Nanobody replacements at an acyl carrier protein surface

This site on acyl carrier protein sets hydrophobic side chains among acidic, basic and hydroxyl groups. A nanobody must cover the oily surface without stripping water from polar groups that it leaves unpartnered.

Target sequence: MSIDSTAPTPAPGPASDGFTLDDYVRFVNDEIGMPLAPEQVAADFDELPDWDSLYLLKLVTALEPAIGRKVPVGKVLEARSLKEIYELAVTG

Starting nanobody: QLQLVESGGGLVQAGGSLRLSCTASGSTGIMGWFRQGPGKEREFVAVIDWKDGSTYYVDSVKGRFTISRDNAKNTLYLQMNSLKSEDTAVYYCAAIESGGSRISYWGKGTRVTVSS

Backbone model:
């Protein structure tokens, strides 16, 4: 029982929790260029006046290399919030 | 409300080609194609950004399918070449309307059957 896998590894890795929601919010602001506050990530897209479908393909294209896996674009296109896209990307 | 009308489906031999069309009744931001094969869930095929023409394809159709648009006719196309039996499905046109953020409009579908 002496080994605990909670070692402090804040950088993203091949393990399941390497790309956090905080990483994602920074990613959207910095790499996509869409202003996003952390409290807006769960908001329905209808409540995000700066959201535009133009960001969607840019987001998917940039996100895949950042997390090292394919993003399920079909499900992303039906998502209702940026948080839902994050969840699809990291679990899907 | 935005309406989408597909056409161009049919029966084709493996290795053959078909072109699907989808005409939209209003302005769109992103349009694309999904398909549902027998006993399967609907799956993504391809999308195109209506403004800048950038595209994204599912891996299984890359190099065989080409999505395109004609802005003057408000029409989306899918050119399908080198068809395989696994491409047999009902193909649905889908759209994000102009200013929208997610797919919220679907056509009724057009059936494609690829016979071996």
């Amino acid at each position: 029982m002496s080994i605990d896998s909670t070692a402090p590894t804040p950088a993203p890795g091949p393990a399941s929790d390497g790309f956090t929601l905080d990483d994602y919010v920074r990613f959207v602001n910095d790499e996509i260029g869409m202003p996003l506050a952390p409290e807006q990530v769960a908001a329905d897209f209808d409540e995000l006046p700066d959201w535009d479908s133009l960001y969607l393909l840019k987001l998917v294209t940039a996100l895949e290399p950042a997390i090292g896996r394919k993003v399920p674009v079909g499900k992303v296109l039906e998502a209702r919030s940026l948080k839902e896209i994050y969840e699809l990307a990291v679990t899907g | 409300q935005l309406q989408l009308v597909e056409s161009g489906g049919g029966l084709v031999q493996a290795g053959g080609s078909l072109r699907l069309s989808c005409t939209a009744s209003g302005s769109t931001g992103i349009m694309g194609w999904f398909r549902q094969g027998p006993g399967k869930e609907r799956e993504f095929v391809a999308v195109i950004d209506w403004k800048d023409g950038s595209t994204y394809y599912v891996d299984s159709v890359k190099g065989r399918f080409t999505i395109s648009r004609d802005n003057a006719k408000n029409t989306l196309y899918l050119q399908m070449n080198s068809l395989k039996s696994e491409d047999t499905a009902v193909y649905y046109c889908a759209a994000i309307e102009s200013g929208g953020s997610r797919i919220s409009y679907w056509g009724k579908g057009t059936r494609v059957t690829v016979s071996s």

All structures and outcomes here are computed, and none is confirmed by experiment. Numbering is sequential along each chain, rather than by antibody convention, and residues are the binder's unless marked as target. Each mutant is compared with the parent, the best design so far, and its replacements are kept only where stated.

1. Q: What does Y56L do? A: It scores level with the parent. Leucine keeps target V60 and V73 and trades the hydrogen bond to target E64 for packing against target L57, which may compensate.

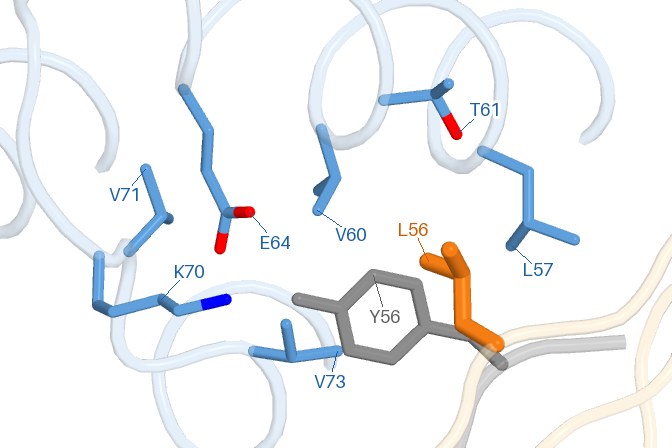
Y56L is shown near target L57, V60 and E64, with the old side chain gray, the new one orange and target residues blue. These views use one predicted model apiece and draw its polar contacts as dashes; the text goes by what most predictions agree on, which may be fewer bonds.

2. Q: How does G100A+S101V fare? A: It scores below the parent. Valine extends serine's contact with target F45 to D46 and W51, but A100 only grazes the surface and R102 stops packing against target E78. More contact at one position need not improve the whole.

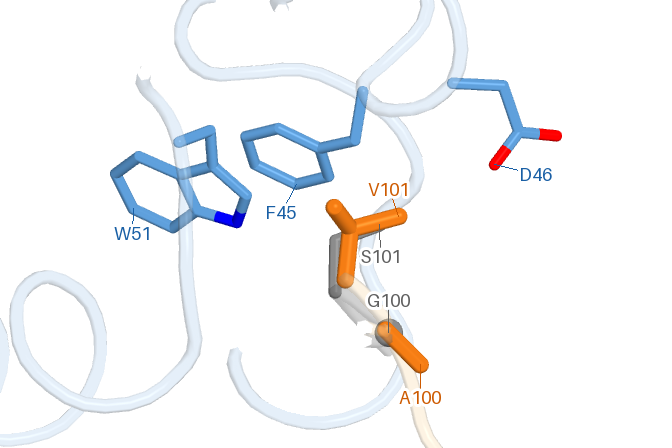
G100A+S101V is shown with target F45, D46 and W51.

3. Q: What about K51A+I96P+I103L? A: It is expected to be a weaker binder. Position 51 has no steady contact either way, proline nearly loses target S53, and L103 lacks the backbone hydrogen bond to target L77. R102 also loses its salt bridge to target D44. Proline may distort the loop, though its effect is not isolated.

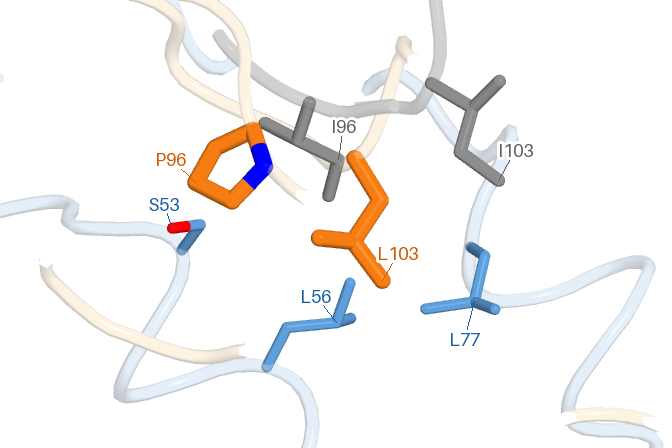
I96P+I103L appears with target S53, L56 and L77.

4. Q: What follows from R102L? A: Predicted affinity is far lower. Arginine forms salt bridges with target D44 and D46 and lies against E78 and R80, whereas the mutant cannot be placed reliably. A purely hydrophobic side chain probably suits this charged patch poorly.

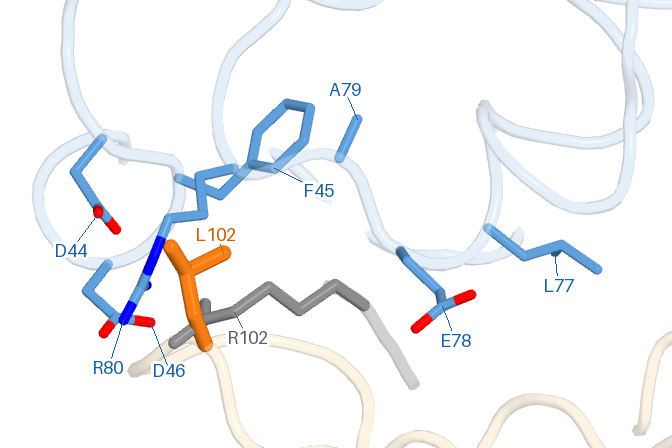
R102L is overlaid on the parent's pose near target D44, D46 and R80.

5. Q: How does G29H+D49T+S101D compare? A: It is predicted to be tolerated. H29 and T49 replace glancing contacts with packing on target L54, and T49 also meets target L57. D101 adds target W51 but approaches target D46, so repulsion may offset the gains.

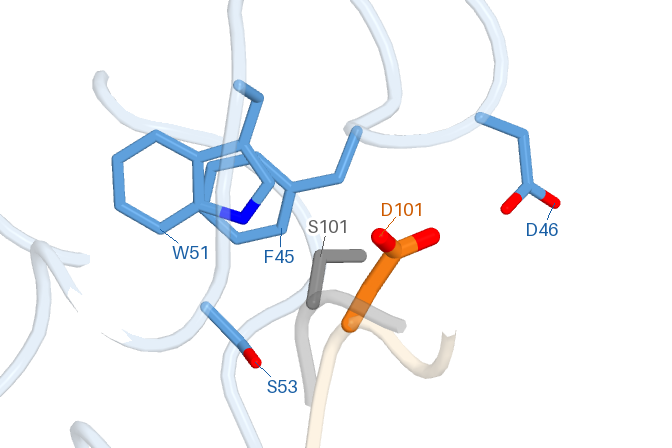
S101D is drawn with target F45, D46 and W51.

6. Q: What does I30Y+D49M+G100S do? A: It is predicted to be damaging. Methionine settles against target L54 and L57, while position 30 switches from target S53 to L77. I103 loses its backbone bond to target L77, and R102 its bridge to target D44, perhaps because the bulky tyrosine displaces their loop.

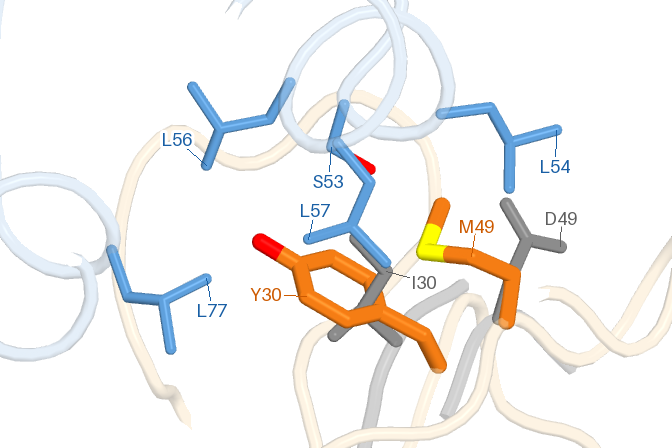
I30Y+D49M is shown with target S53, L54, L57 and L77.

7. Q: And S101F? A: Predicted affinity is essentially unchanged. The ring keeps target F45 and adds W51, so an aromatic side chain fits here without evident benefit.

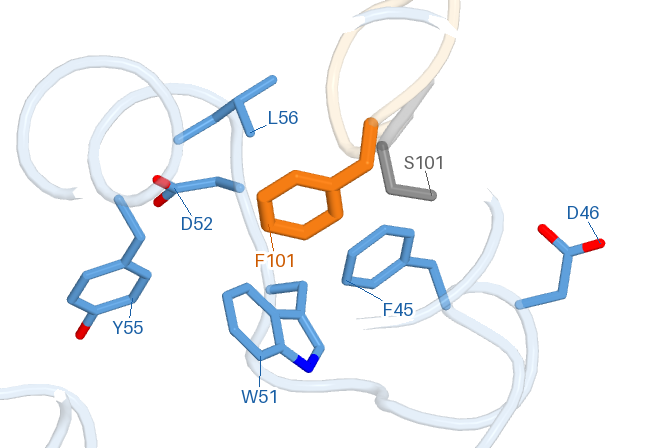
S101F appears beside target F45 and W51.

8. Q: How does G29S fare? A: It scores above the parent and takes its place. Glycine only brushes target S53, whereas serine hydrogen-bonds to it. This lone replacement accounts for the gain, plausibly through that bond.

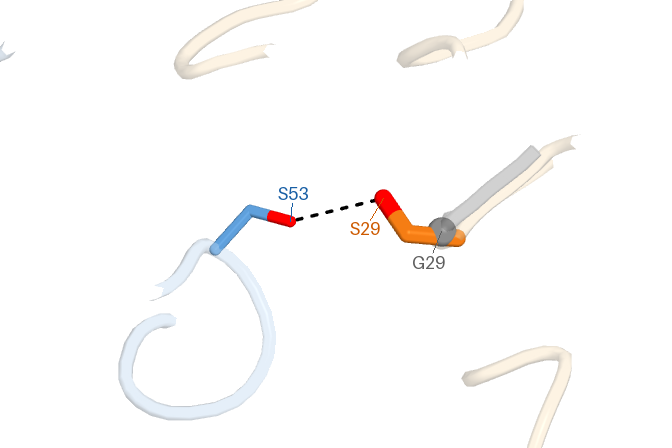
G29S is drawn beside target S53.

9. Q: What comes of V47D+I96V+G100T? A: It scores far below the parent. No dependable complex emerges. V47 had rested against target L57 and L77, and burying a carboxylate between leucines is a likely cost, though the other replacements may contribute.

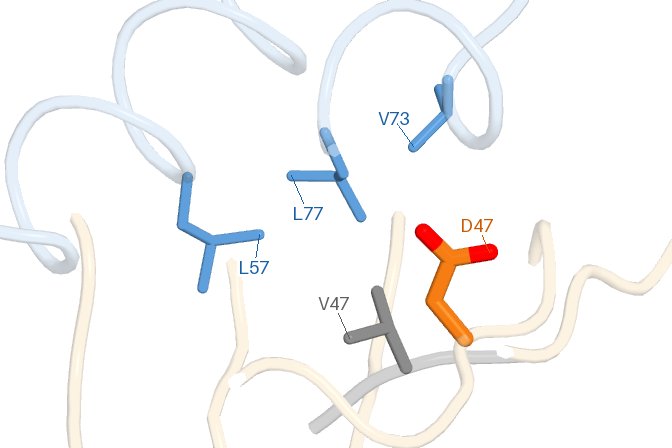
V47D is shown with target L57, V73 and L77.

10. Q: How does Y56M+I96G compare? A: It is predicted to be tolerated. Methionine retains target V60, T61 and V73 but loses E64. G96 leaves target S53, and the hydrogen bond to that serine passes from S29 to D49. New packing by I30 and D49 may help balance the losses.

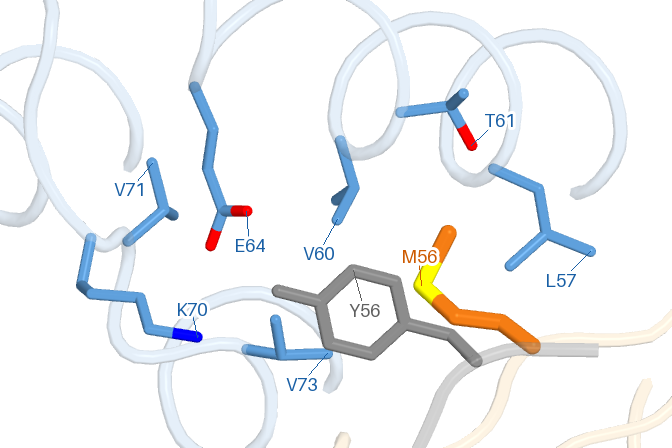
Y56M appears with target V60, T61, E64 and V73.

11. Q: What about S101I+I103V? A: Predicted affinity is lower. V103 preserves the contacts with target L77. I101 gains packing and a backbone hydrogen bond at target W51 but gives up serine's bond to target D46. These mixed changes do not clearly explain the decline.

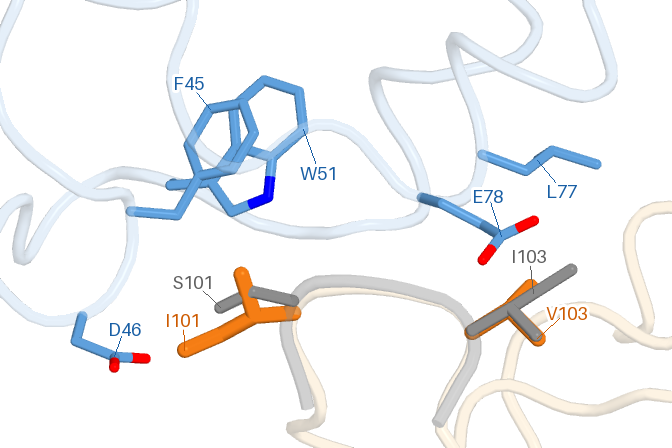
S101I+I103V is drawn with target D46, W51 and L77.

12. Q: What does K51R+R102H+I103L do? A: It is expected to be a stronger binder and becomes the parent. R51 stays on target L54. Histidine forfeits the bridges to target D44 and D46 but still lies against target R80, where, being mostly neutral, it may ease repulsion. L103 keeps the backbone bond to target L77 and adds E78, while S101 gains a backbone bond to target W51. No single replacement can be credited.

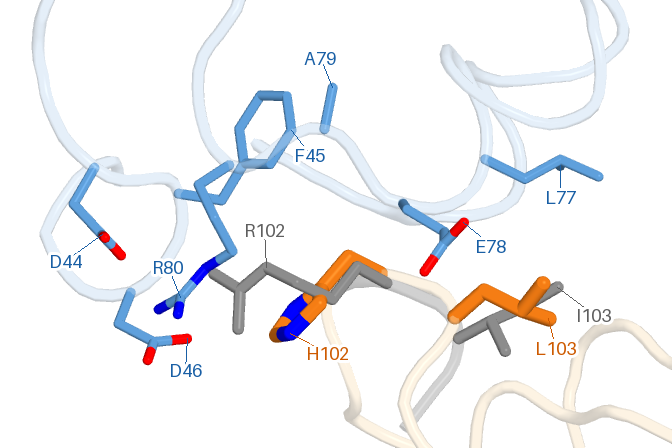
R102H+I103L is shown with target D44, D46, L77, E78 and R80.

13. Q: How does V47L+S54N fare? A: It is predicted to be severely damaging. L47 keeps target L77 but loses L57, N54 makes no lasting contact, and Y56 parts from target E64. The larger leucine may shift the nanobody across the helices.

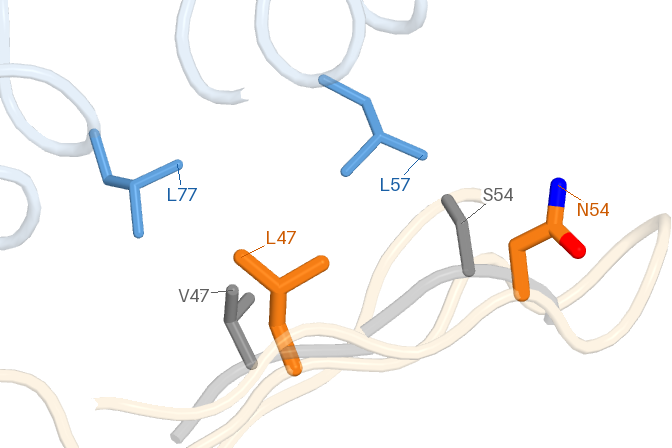
V47L+S54N appears with target L57 and L77.

14. Q: What follows from I30Y+H102E? A: It scores far below the parent. The old residues touch target L56 and R80, respectively, but the mutant's placement is uncertain. Tyrosine may crowd the interface, and glutamate may be repelled by nearby target carboxylates.

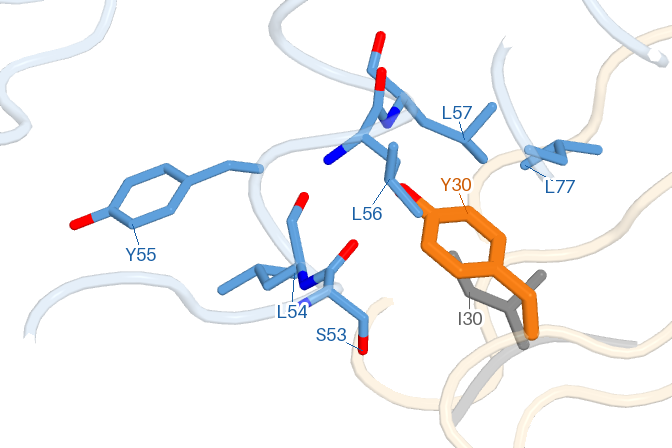
I30Y is overlaid on the parent's pose near target S53, L56 and L77.

15. Q: And S29H+I30V+V47S? A: Predicted affinity is much lower. The parent's contacts with target S53, L56, L57 and L77 give way to no credible arrangement. A polar serine facing leucines is one plausible cause.

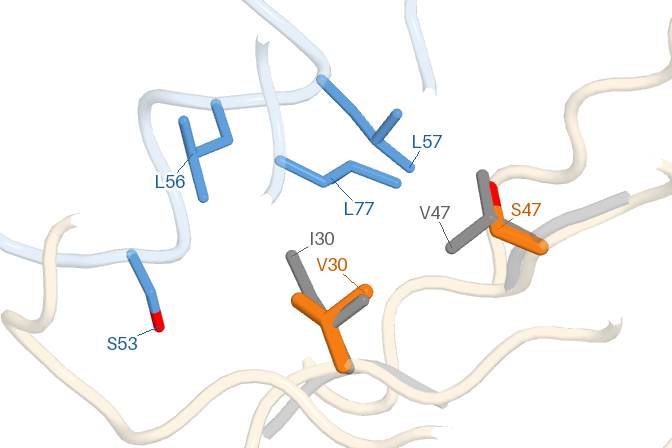
I30V+V47S is overlaid on the parent's pose near target L56, L57 and L77.

16. Q: How does S101V+H102I compare? A: It is expected to be a weaker binder. Valine exchanges hydrogen bonds to target D46 and W51 for packing on F45 and W51. I102 retains target R80, but L103 loses target E78. This edge of the site may prefer a more polar pair.

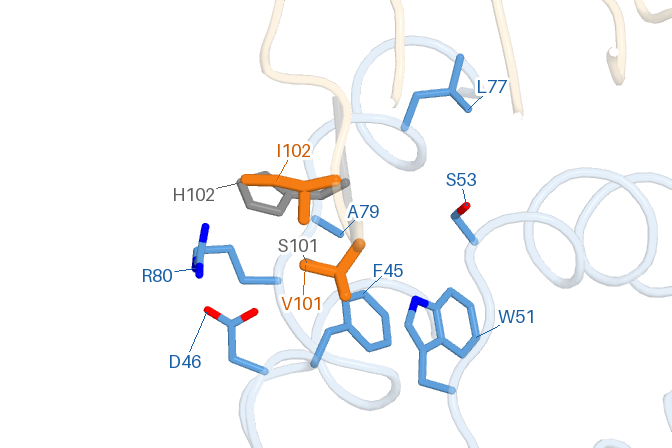
S101V+H102I is drawn with target F45, D46, W51 and R80.

17. Q: What comes of R51S+I96L+H102R? A: It scores far below the parent. S51 leaves target L54, while L96 keeps target S53. Arginine restores a bridge to target D46, along with a positive charge near target R80. Lost packing, including on target L56 and E78, may outweigh that bridge.

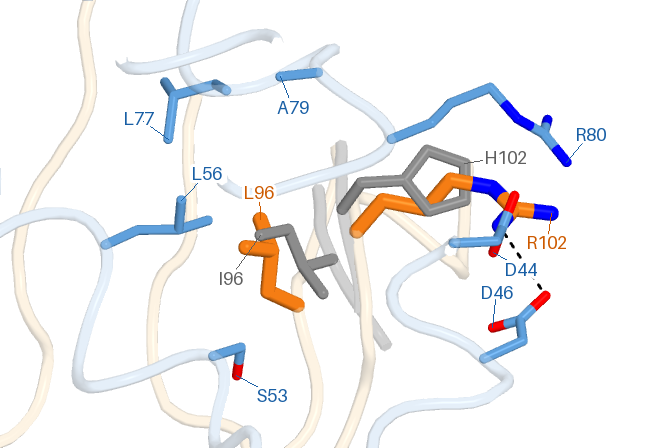
I96L+H102R is shown with target D46, S53 and R80.

18. Q: What does S29D+W50R do? A: It is predicted to be advantageous and becomes the parent. D29 drops the hydrogen bond to target S53, and position 50 still has no steady contact. However, R51 now hydrogen-bonds to target S53 and I30 packs against it, suggesting an indirect benefit.

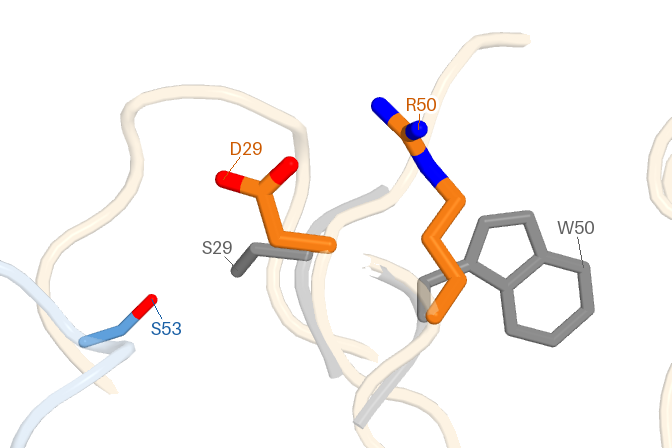
S29D+W50R appears with target S53.

19. Q: How does D52E+I96A+S101R fare? A: It is expected to be a much weaker binder. R101 hydrogen-bonds to the backbone of target F45, L48 and W51, but A96 scarcely reaches target S53 and E52 has no steady partner. R51 loses its salt bridge to target D52 and its bond to target S53, which may cost more than R101 gains.

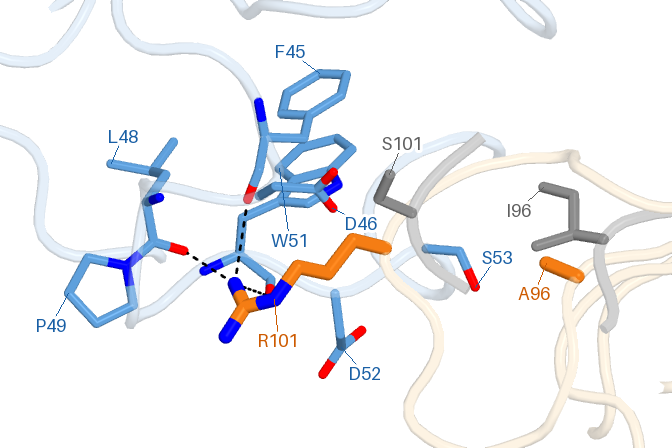
I96A+S101R is drawn with target F45, L48, W51 and S53.

The best design is mutant 18, which carries G29D+W50R+K51R+R102H+I103L, scores far above the start and has a confidently predicted interface.

Final sequence: QLQLVESGGGLVQAGGSLRLSCTASGSTDIMGWFRQGPGKEREFVAVIDRRDGSTYYVDSVKGRFTISRDNAKNTLYLQMNSLKSEDTAVYYCAAIESGGSHLSYWGKGTRVTVSS

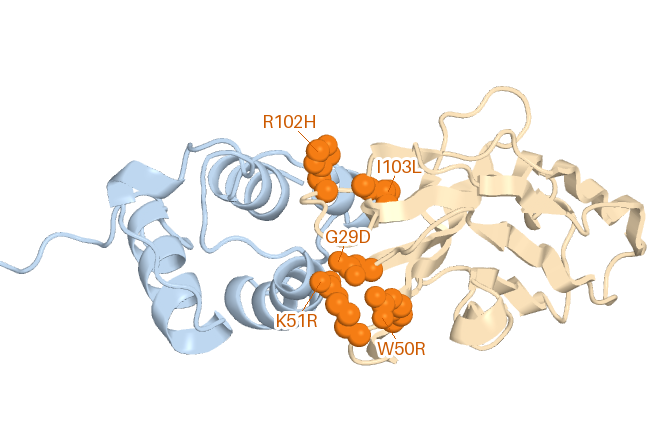
The whole final complex shows the target in pale blue, the binder in pale orange and side chains that differ from the start as orange spheres.

The predictions favor a hydrophobic center, with F34, F44 and a compact V47 covering target L57, V73, G74 and L77. Beside it, I30 and I96 meet target S53, and L103 makes a backbone bond to target L77. At the rim, they favor R51 against target D52, S53 and L54, a mostly neutral H102 beside target R80, and D59 paired with target K70. Position 56 accepts tyrosine, leucine or methionine over target V60 and V73, and serine suffices at 101.

They disfavor leucine at 102. Mutants with a polar or larger residue at 47, tyrosine at 30, or valine, isoleucine or arginine at 101 also score below their parents, although these replacements appear only alongside others.